Interviewer: The target is a two-component system response regulator from the Patescibacteria group, possibly just one domain of it, and the starting design is a 65-residue minibinder.

Target: MYKKKILLAEDNQFILRSFKHLLSEQGYEVDTVCDGALVVSIVKEFQPDVLVLDLILPNINGFDILKELRSSKEFDTLPIIVATSLGQNEDKEIVMNLGATDYIIKSQITGKDLVDKITKVLE

Starting design: NPSLNPEELSLENIERAREVVRRAEEKGFPLSMIELFLEVFESLQSEEDYEEAGELVQDFLDYIQ

A model of the two together, with the target as the first chain:
């Protein structure tokens, strides 16, 4: 049985460590990337079943990463959950129009909420 | 701290965790993030986990500063 693979694109170490821990406990194979410039290449190499994508990343931001991924037929069906500190409805509408699968405000979710979101997307 | 045995390192992590939570609460930091920290910290209390627990505490301290 292959484990489902999750890529976390996030530059905050507390968030990365915490999310990786919780998702690994659920039996997922989890990899991480902190540098926005490396996200697309790592998606191609790791072939995740879900990308969790922060909008604020060094070098290339999450909006541009999302646009780049959705410009390719290879990744037009890849589930992408945007996870952000930004709480404005305008940001949610923008990322959903760019092709995000779901949107999470990090300060408003629990670890269970994160796990439930991932599980739902992988159904 | 390399001179501490695992039990002493575990107690040090608990003291540090209490302090960083207190500081986060004083700053009005989101309760969900404090709860996330506590959830993960509490899962890391075995002897094999004390280094990772200490790293989590440091990461959370850095996050709230």
């Amino acid at each position: 049985m292959y484990k489902k693979k999750i890529l976390l694109a996030e530059d905050n170490q507390f968030i990365l460590r915490s999310f990786k821990h919780l998702l690994s406990e659920q039996g997922y194979e989890v990899d991480t990337v902190c540098d926005g410039a490396l996200v697309v290449s790592i998606v191609k190499e790791f072939q995740p079943d879900v990308l969790v994508l922060d909008l604020i990343l060094p070098n290339i931001n999450g909006f541009d990463i999302l646009k780049e991924l959705r410009s390719s037929k290879e990744f037009d069906t890849l589930p992408i959950i945007v996870a952000t500190s930004l709480g404005q409805n305008e940001d949610k509408e923008i990322v959903m129009n760019l092709g995000a699968t779901d949107y999470i405000i990090k300060s408003q979710i629990t670890g269970k909420d994160l796990v439930d979101k991932i599980t739902k997307v992988l159904e | 701290n390399p001179s501490l045995n695992p039990e002493e390192l575990s107690l040090e992590n608990i003291e540090r965790a209490r302090e960083v939570v207190r500081r986060a609460e004083e700053k009005g930091f989101p309760l969900s993030m404090i709860e996330l920290f506590l959830e993960v910290f509490e899962s890391l209390q075995s002897e094999e986990d004390y280094e990772e627990a200490g790293e989590l505490v440091q990461d959370f301290l850095d996050y709230i500063q």

How does the binder sit?

Designer: Its second and third helices lie against a largely helical patch of the target. Binder residues L36, F37, L56, F60 and Y63 surround target F14. Binder V40 meets target S18, H21 and L22, while binder E55 and D59 form salt bridges with target R17. At one edge, binder P30, S32 and M33 touch the target loop at S107. Nothing here comes from an assay; all structures and effects on binding are a model's predictions.

Interviewer: Taking that as the template, with mutations always in the binder, does F60I strengthen, weaken or preserve binding?

Designer: It weakens it greatly, by this estimate. Isoleucine still touches target F14 and adds R17, but the pose shifts, and binder P30, S32 and M33 lose target S107. The flat ring may be needed to seat the binder against F14.

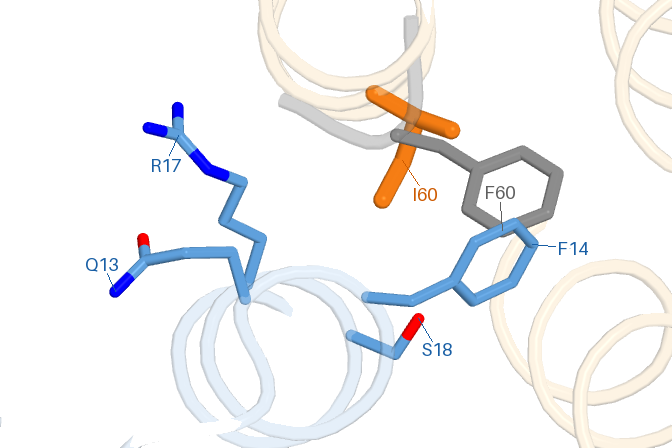
F60I near target F14 and R17, with the old binder laid onto the new pose, the old side chain gray, the new one orange and target residues blue. The close-ups each come from a single predicted structure, whose polar contacts are dashed; the text follows the consensus of the predictions, so the two can differ.

Interviewer: How does S32L/L36W/L56D affect recognition of the target?

Designer: Predicted recognition suffers badly, and no reliable pose emerges. Leucine cannot make serine's hydrogen bond to the target S107 backbone, tryptophan adds bulk near target F14 and S18, and aspartate puts a charge where leucine covered F14. Any of these could be responsible.

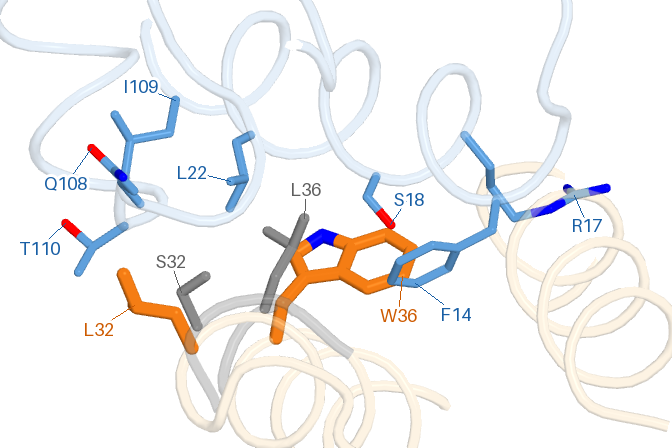
S32L and L36W laid onto the template's pose, near target F14, S18 and Q108.

Interviewer: Does S46A leave the target bound more firmly?

Designer: Yes, more firmly in the model, so it becomes the template. Neither side chain keeps a steady contact with the target, so direct contacts don't explain the gain. Alanine may stabilise the second helix. Elsewhere, binder S32 gains target Q108 and binder S43 hydrogen-bonds to target E25, while contacts with target F19 and I15 drop away.

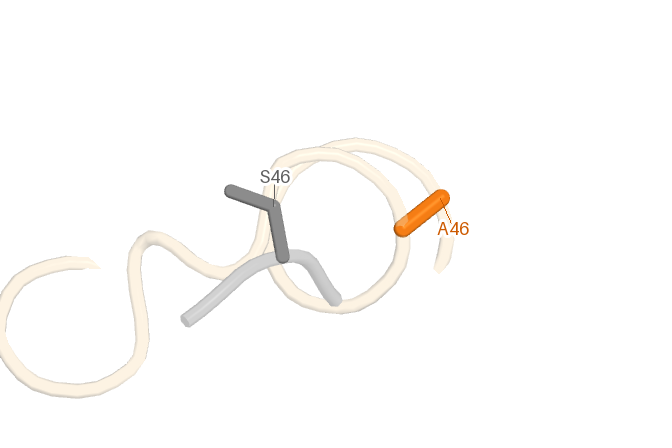
S46A, with the old binder laid onto the new pose and no target residue close enough to draw.

Interviewer: Does V40H/L56E/F60V make a better or a worse binder?

Designer: A far worse one, by prediction, with no dependable placement. Valine lay against target S18, H21 and L22, and leucine and phenylalanine against target F14. Making two sites polar and shrinking the third plausibly breaks up the hydrophobic centre.

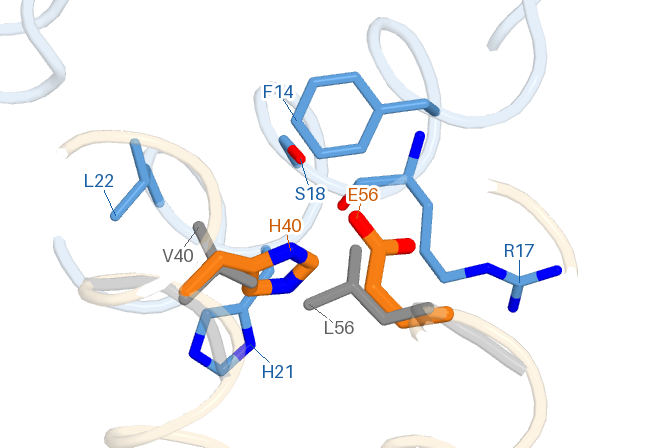
V40H and L56E laid onto the template's pose, near target F14, R17 and H21.

Interviewer: What is your estimate for binding with M33I?

Designer: It is preserved, by this estimate, and the template stays. Methionine touches target K106 and S107, whereas the shorter isoleucine keeps only S107. Binder Y63 regains target I15. The K106 contact seems dispensable.

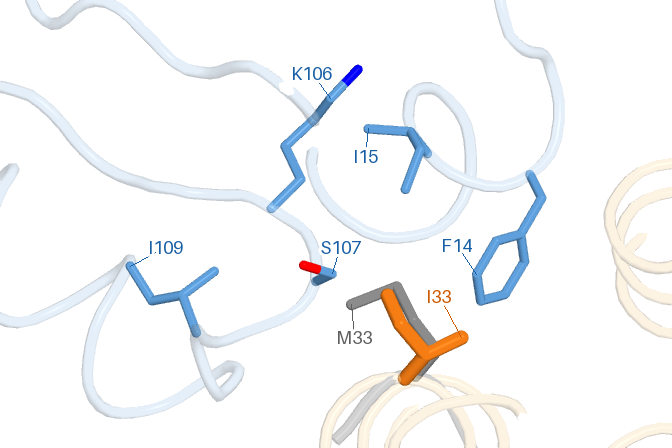
M33I beside target K106 and S107.

Interviewer: Help me understand what S43V/L44Y/E52Y does to recognition.

Designer: It suffers heavily in the prediction. Valine gives up serine's hydrogen bonds to target H21 and E25, while Y44 still touches H21 as leucine did. Y52 loses glutamate's salt bridge with target R17, and binder E55 leaves R17 too. The lost polar contacts may matter, but the mutations can't be separated.

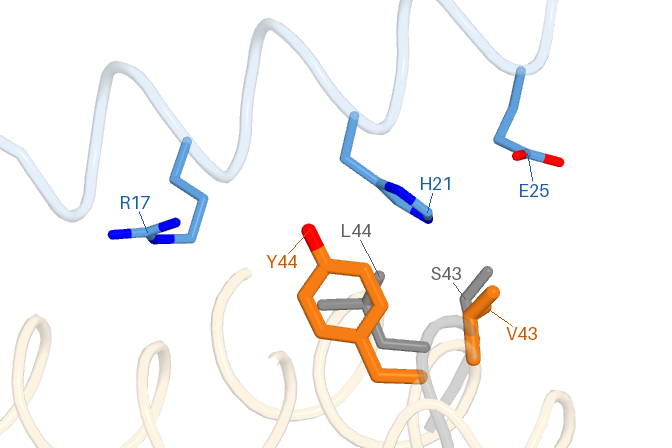
S43V and L44Y near target R17, H21 and E25.

Interviewer: Is the target held more firmly with E55L?

Designer: No, about as firmly in the model, so it isn't adopted. In this template E55 rests against target R17 without a salt bridge, and leucine does the same. Arginine's long aliphatic stem can suit either neighbour.

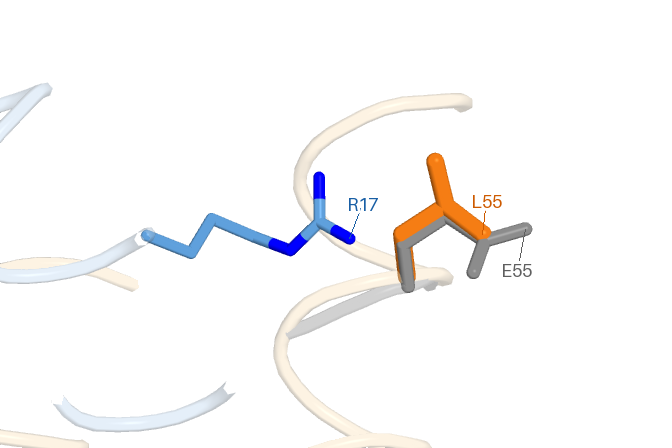
E55L beside target R17.

Interviewer: Would M33Q/E55P/D59L be better or worse?

Designer: Neither; it is predicted to stay comparable. Q33 keeps target S107 and hydrogen-bonds to the K106 backbone. P55 loses touch with target R17, and L59 trades aspartate's salt bridge for nonpolar contact with R17, keeping Q13 and F14. Either that bridge is dispensable or the gains offset it.

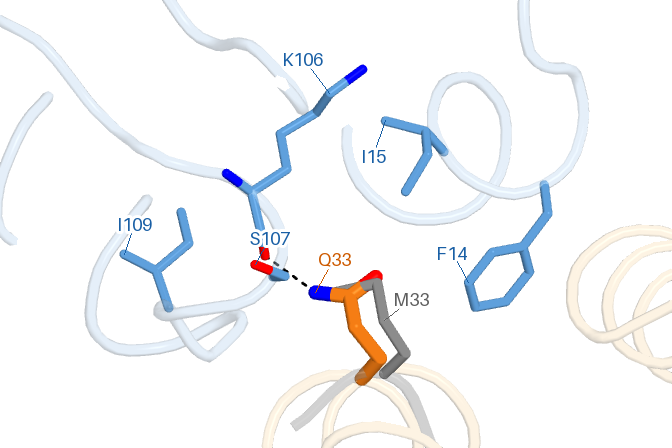
M33Q near target K106 and S107.

Interviewer: Does S43K strengthen or weaken binding?

Designer: It preserves it, by this estimate. Serine's hydrogen bonds to target H21 and E25 give way to a salt bridge with E25 and contact with H21 and L22. Binder E47 also hydrogen-bonds to H21. This looks like an even exchange, and the template stands.

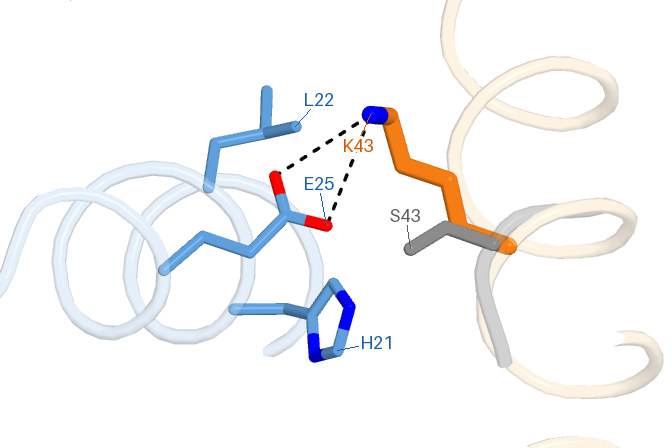
S43K beside target H21, L22 and E25.

Interviewer: I wonder how P30T/E55K/L56T affects recognition.

Designer: Computed recognition falls sharply. Where proline touched target S107, threonine hydrogen-bonds to its backbone, but binder S32 loses its own bond there. K55 puts a positive charge against target R17, and T56 only grazes F14 and R17, which leucine covered. Repulsion and thinner packing are both plausible causes.

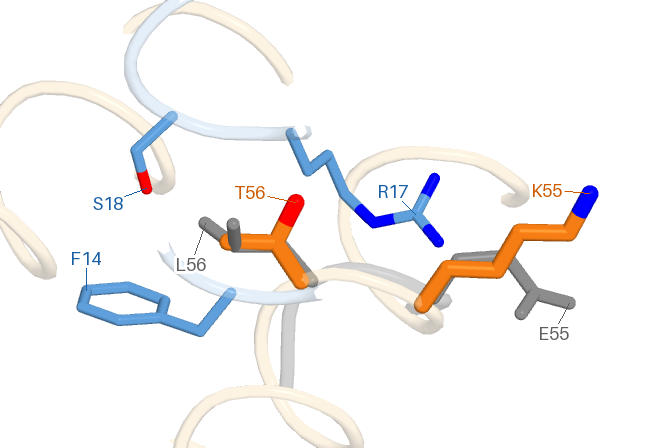
L56T and E55K near target F14 and R17.

Interviewer: Does M33L/E39R/S43E give a firmer hold?

Designer: No, the predicted hold is much the same. L33 keeps target S107 but not K106, R39 touches target L22 as glutamate did, and E43 keeps a hydrogen bond to target H21 but not E25. With either charge tolerated at 39 and 43, this edge seems permissive.

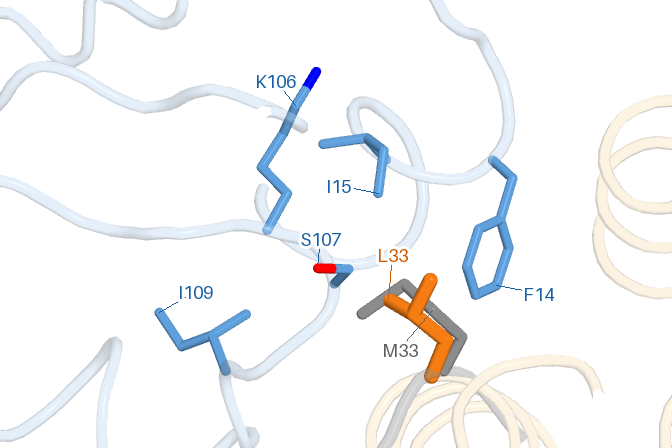
M33L near target K106 and S107.

Interviewer: How would you assess S32A/F37E/L44F?

Designer: As a much worse binder, in the model. A32 keeps target Q108 but loses the hydrogen bond to the S107 backbone, and F44 stays against target H21. E37 hydrogen-bonds to target S18, yet replaces a ring with a charge beside F14. Binder L36 leaves F14 and S18 for L22 and G111. I suspect the disturbance around F14, though it isn't isolated.

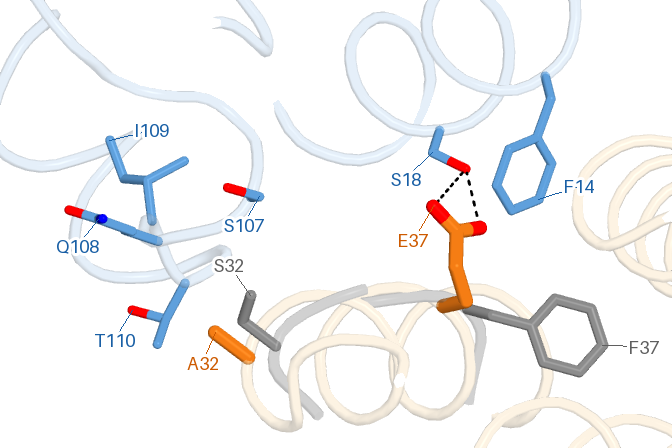
S32A and F37E near target F14, S18 and S107.

Interviewer: What does F60Y do to binding?

Designer: It preserves it, by this estimate, leaving the template unchanged. Tyrosine meets target F14 as phenylalanine does, although binder S32 loses target Q108. Set beside F60I, this suggests that an aromatic ring is what counts here.

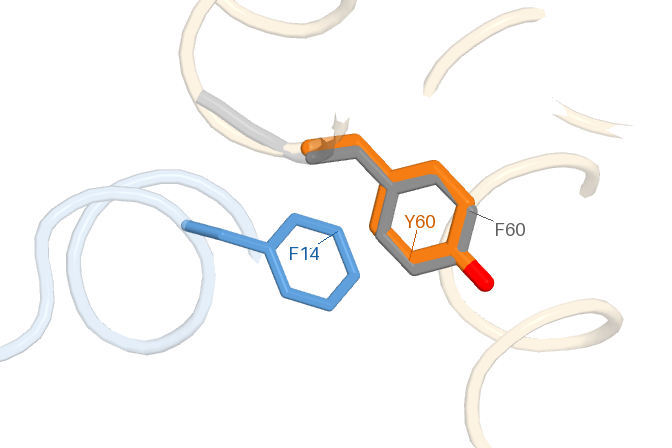
F60Y beside target F14.

Interviewer: And how is recognition with Y63A?

Designer: It looks essentially the same in the prediction. Tyrosine lies against target N12 and F14, which alanine hardly reaches. So a ring can touch F14 and still contribute little, perhaps because this one sits near the binder's end.

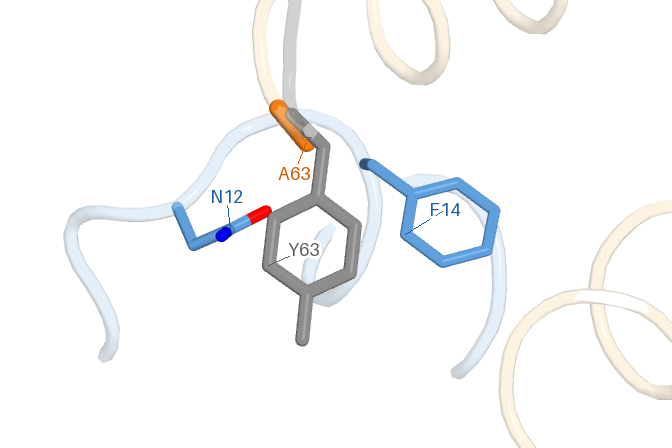
Y63A near target N12 and F14.

Interviewer: Does S32K/L38I/E55L bind the target more firmly than the template does?

Designer: Yes, more firmly by prediction, and all three mutations enter the template. Lysine gives up serine's backbone hydrogen bond but stretches along target S107, Q108 and T110. Neither residue at 38 has a steady target contact, and L55 rests on target R17 as glutamate did. E55L alone was neutral, so lysine's reach is a tempting explanation, but I38 or the combination could matter.

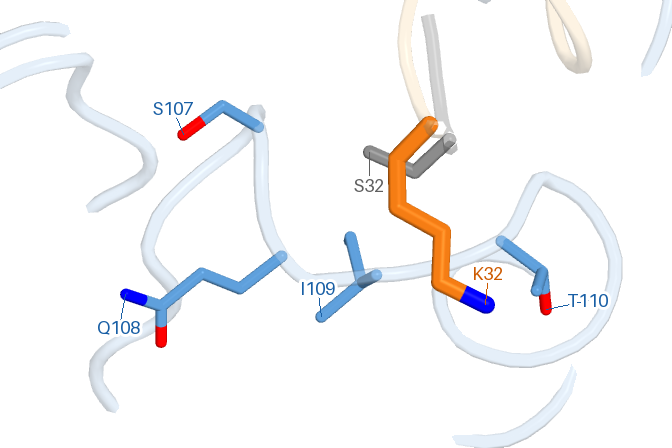
S32K beside target S107, Q108 and T110.

Interviewer: Is K32S/F37D/E39L better or worse than that?

Designer: Far worse, as modelled, with no trustworthy pose. Serine gives up lysine's reach along the target loop, aspartate replaces a ring against target F14, and leucine replaces a glutamate that only brushed target L22 and G111. Earlier templates managed with S32, so I suspect the charge at 37 most.

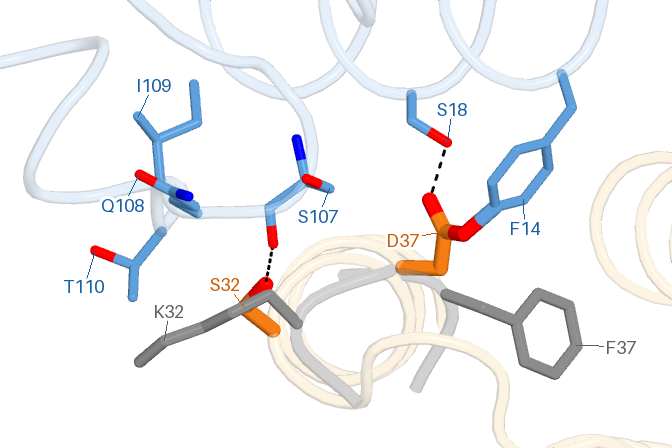
K32S and F37D near target F14, S107 and Q108.

Interviewer: Does S43A strengthen, weaken or preserve binding?

Designer: It preserves it, by this estimate, and the template keeps serine. Alanine loses the hydrogen bonds to target H21 and E25 and scarcely meets H21. Those bonds appear to add little, so their loss is unlikely to explain S43V/L44Y/E52Y by itself.

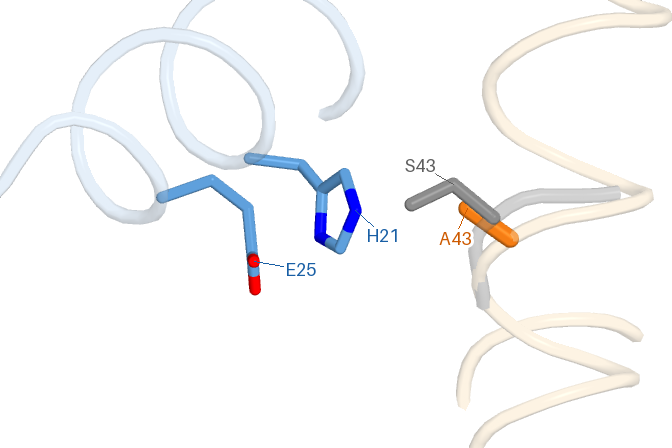
S43A near target H21 and E25.

Interviewer: What happens to recognition with M33F/V40F/L55P?

Designer: It suffers severely in the model, which finds no convincing pose. In this template M33 touches target F14, I15 and S107, and V40 fits against target S18, H21 and L22, so rings could crowd either site. Proline replaces leucine beside target R17 and may strain the helix, though an earlier mutant tolerated it.

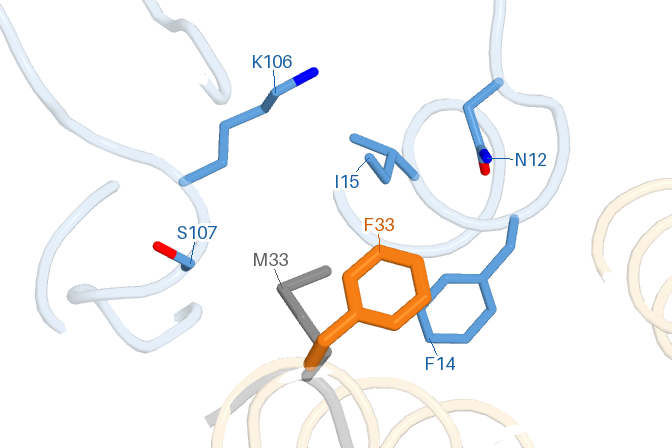
M33F near target F14, I15 and S107.

Interviewer: Does M33S/V40Q/Y63Q hold the target more firmly?

Designer: No, far less firmly by prediction, and its placement is uncertain. Polar side chains replace methionine and tyrosine around target F14 and I15, and valine beside target L22. Since Y63A was tolerated, positions 33 and 40 are the likelier causes.

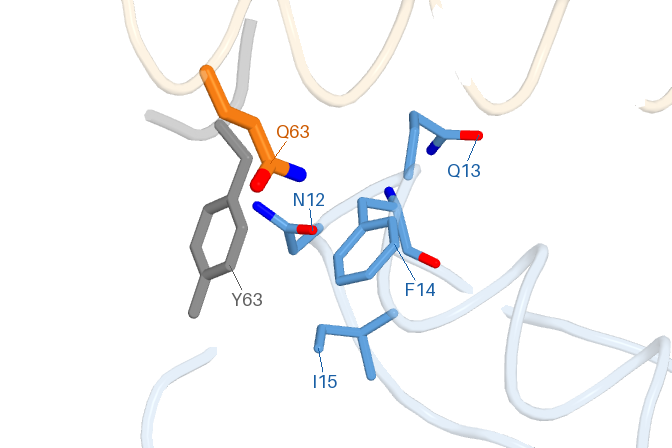
Y63Q laid onto the template's pose, near target N12, F14 and I15.

Interviewer: Which design comes out best overall?

Designer: The one carrying S32K/L38I/S46A/E55L, which is predicted to bind far better than the start, with a confidently modelled interface.

Final design: NPSLNPEELSLENIERAREVVRRAEEKGFPLKMIELFIEVFESLQAEEDYEEAGLLVQDFLDYIQ

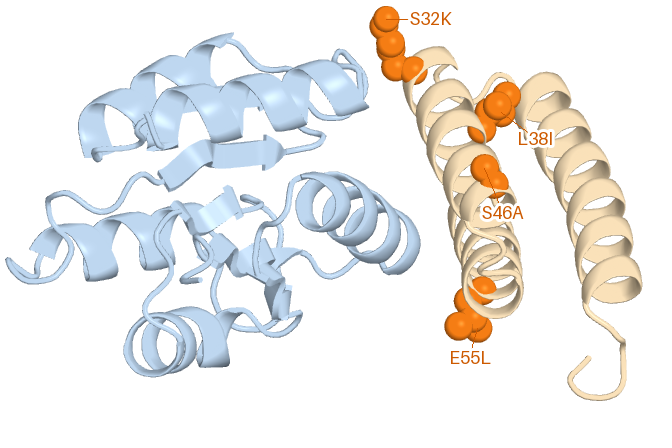
The whole final complex, with the target pale blue, the binder pale orange and side chains that differ from the start as orange spheres.

Interviewer: What does this target want from a binder?

Designer: The predictions favor a hydrophobic cradle for target F14, built from binder L36, F37, L56 and an aromatic ring at 60, with compact V40 against target S18, H21 and L22. Only position 60 was varied alone among these, so the rest is inferred from combined mutants.

Around that centre, the best design has binder E52 and D59 pairing with target R17, a long lysine at 32 following the target's S107 to T110 loop, and alanine at 46, away from the interface. Binder position 33 accepts several medium-sized side chains, and 43, 55 and 63 leave room for variation. The predictions argue against losing the ring at 60, and against combinations that put charged or polar groups at 37, 40 or 56, or bulky rings at 36 or 40.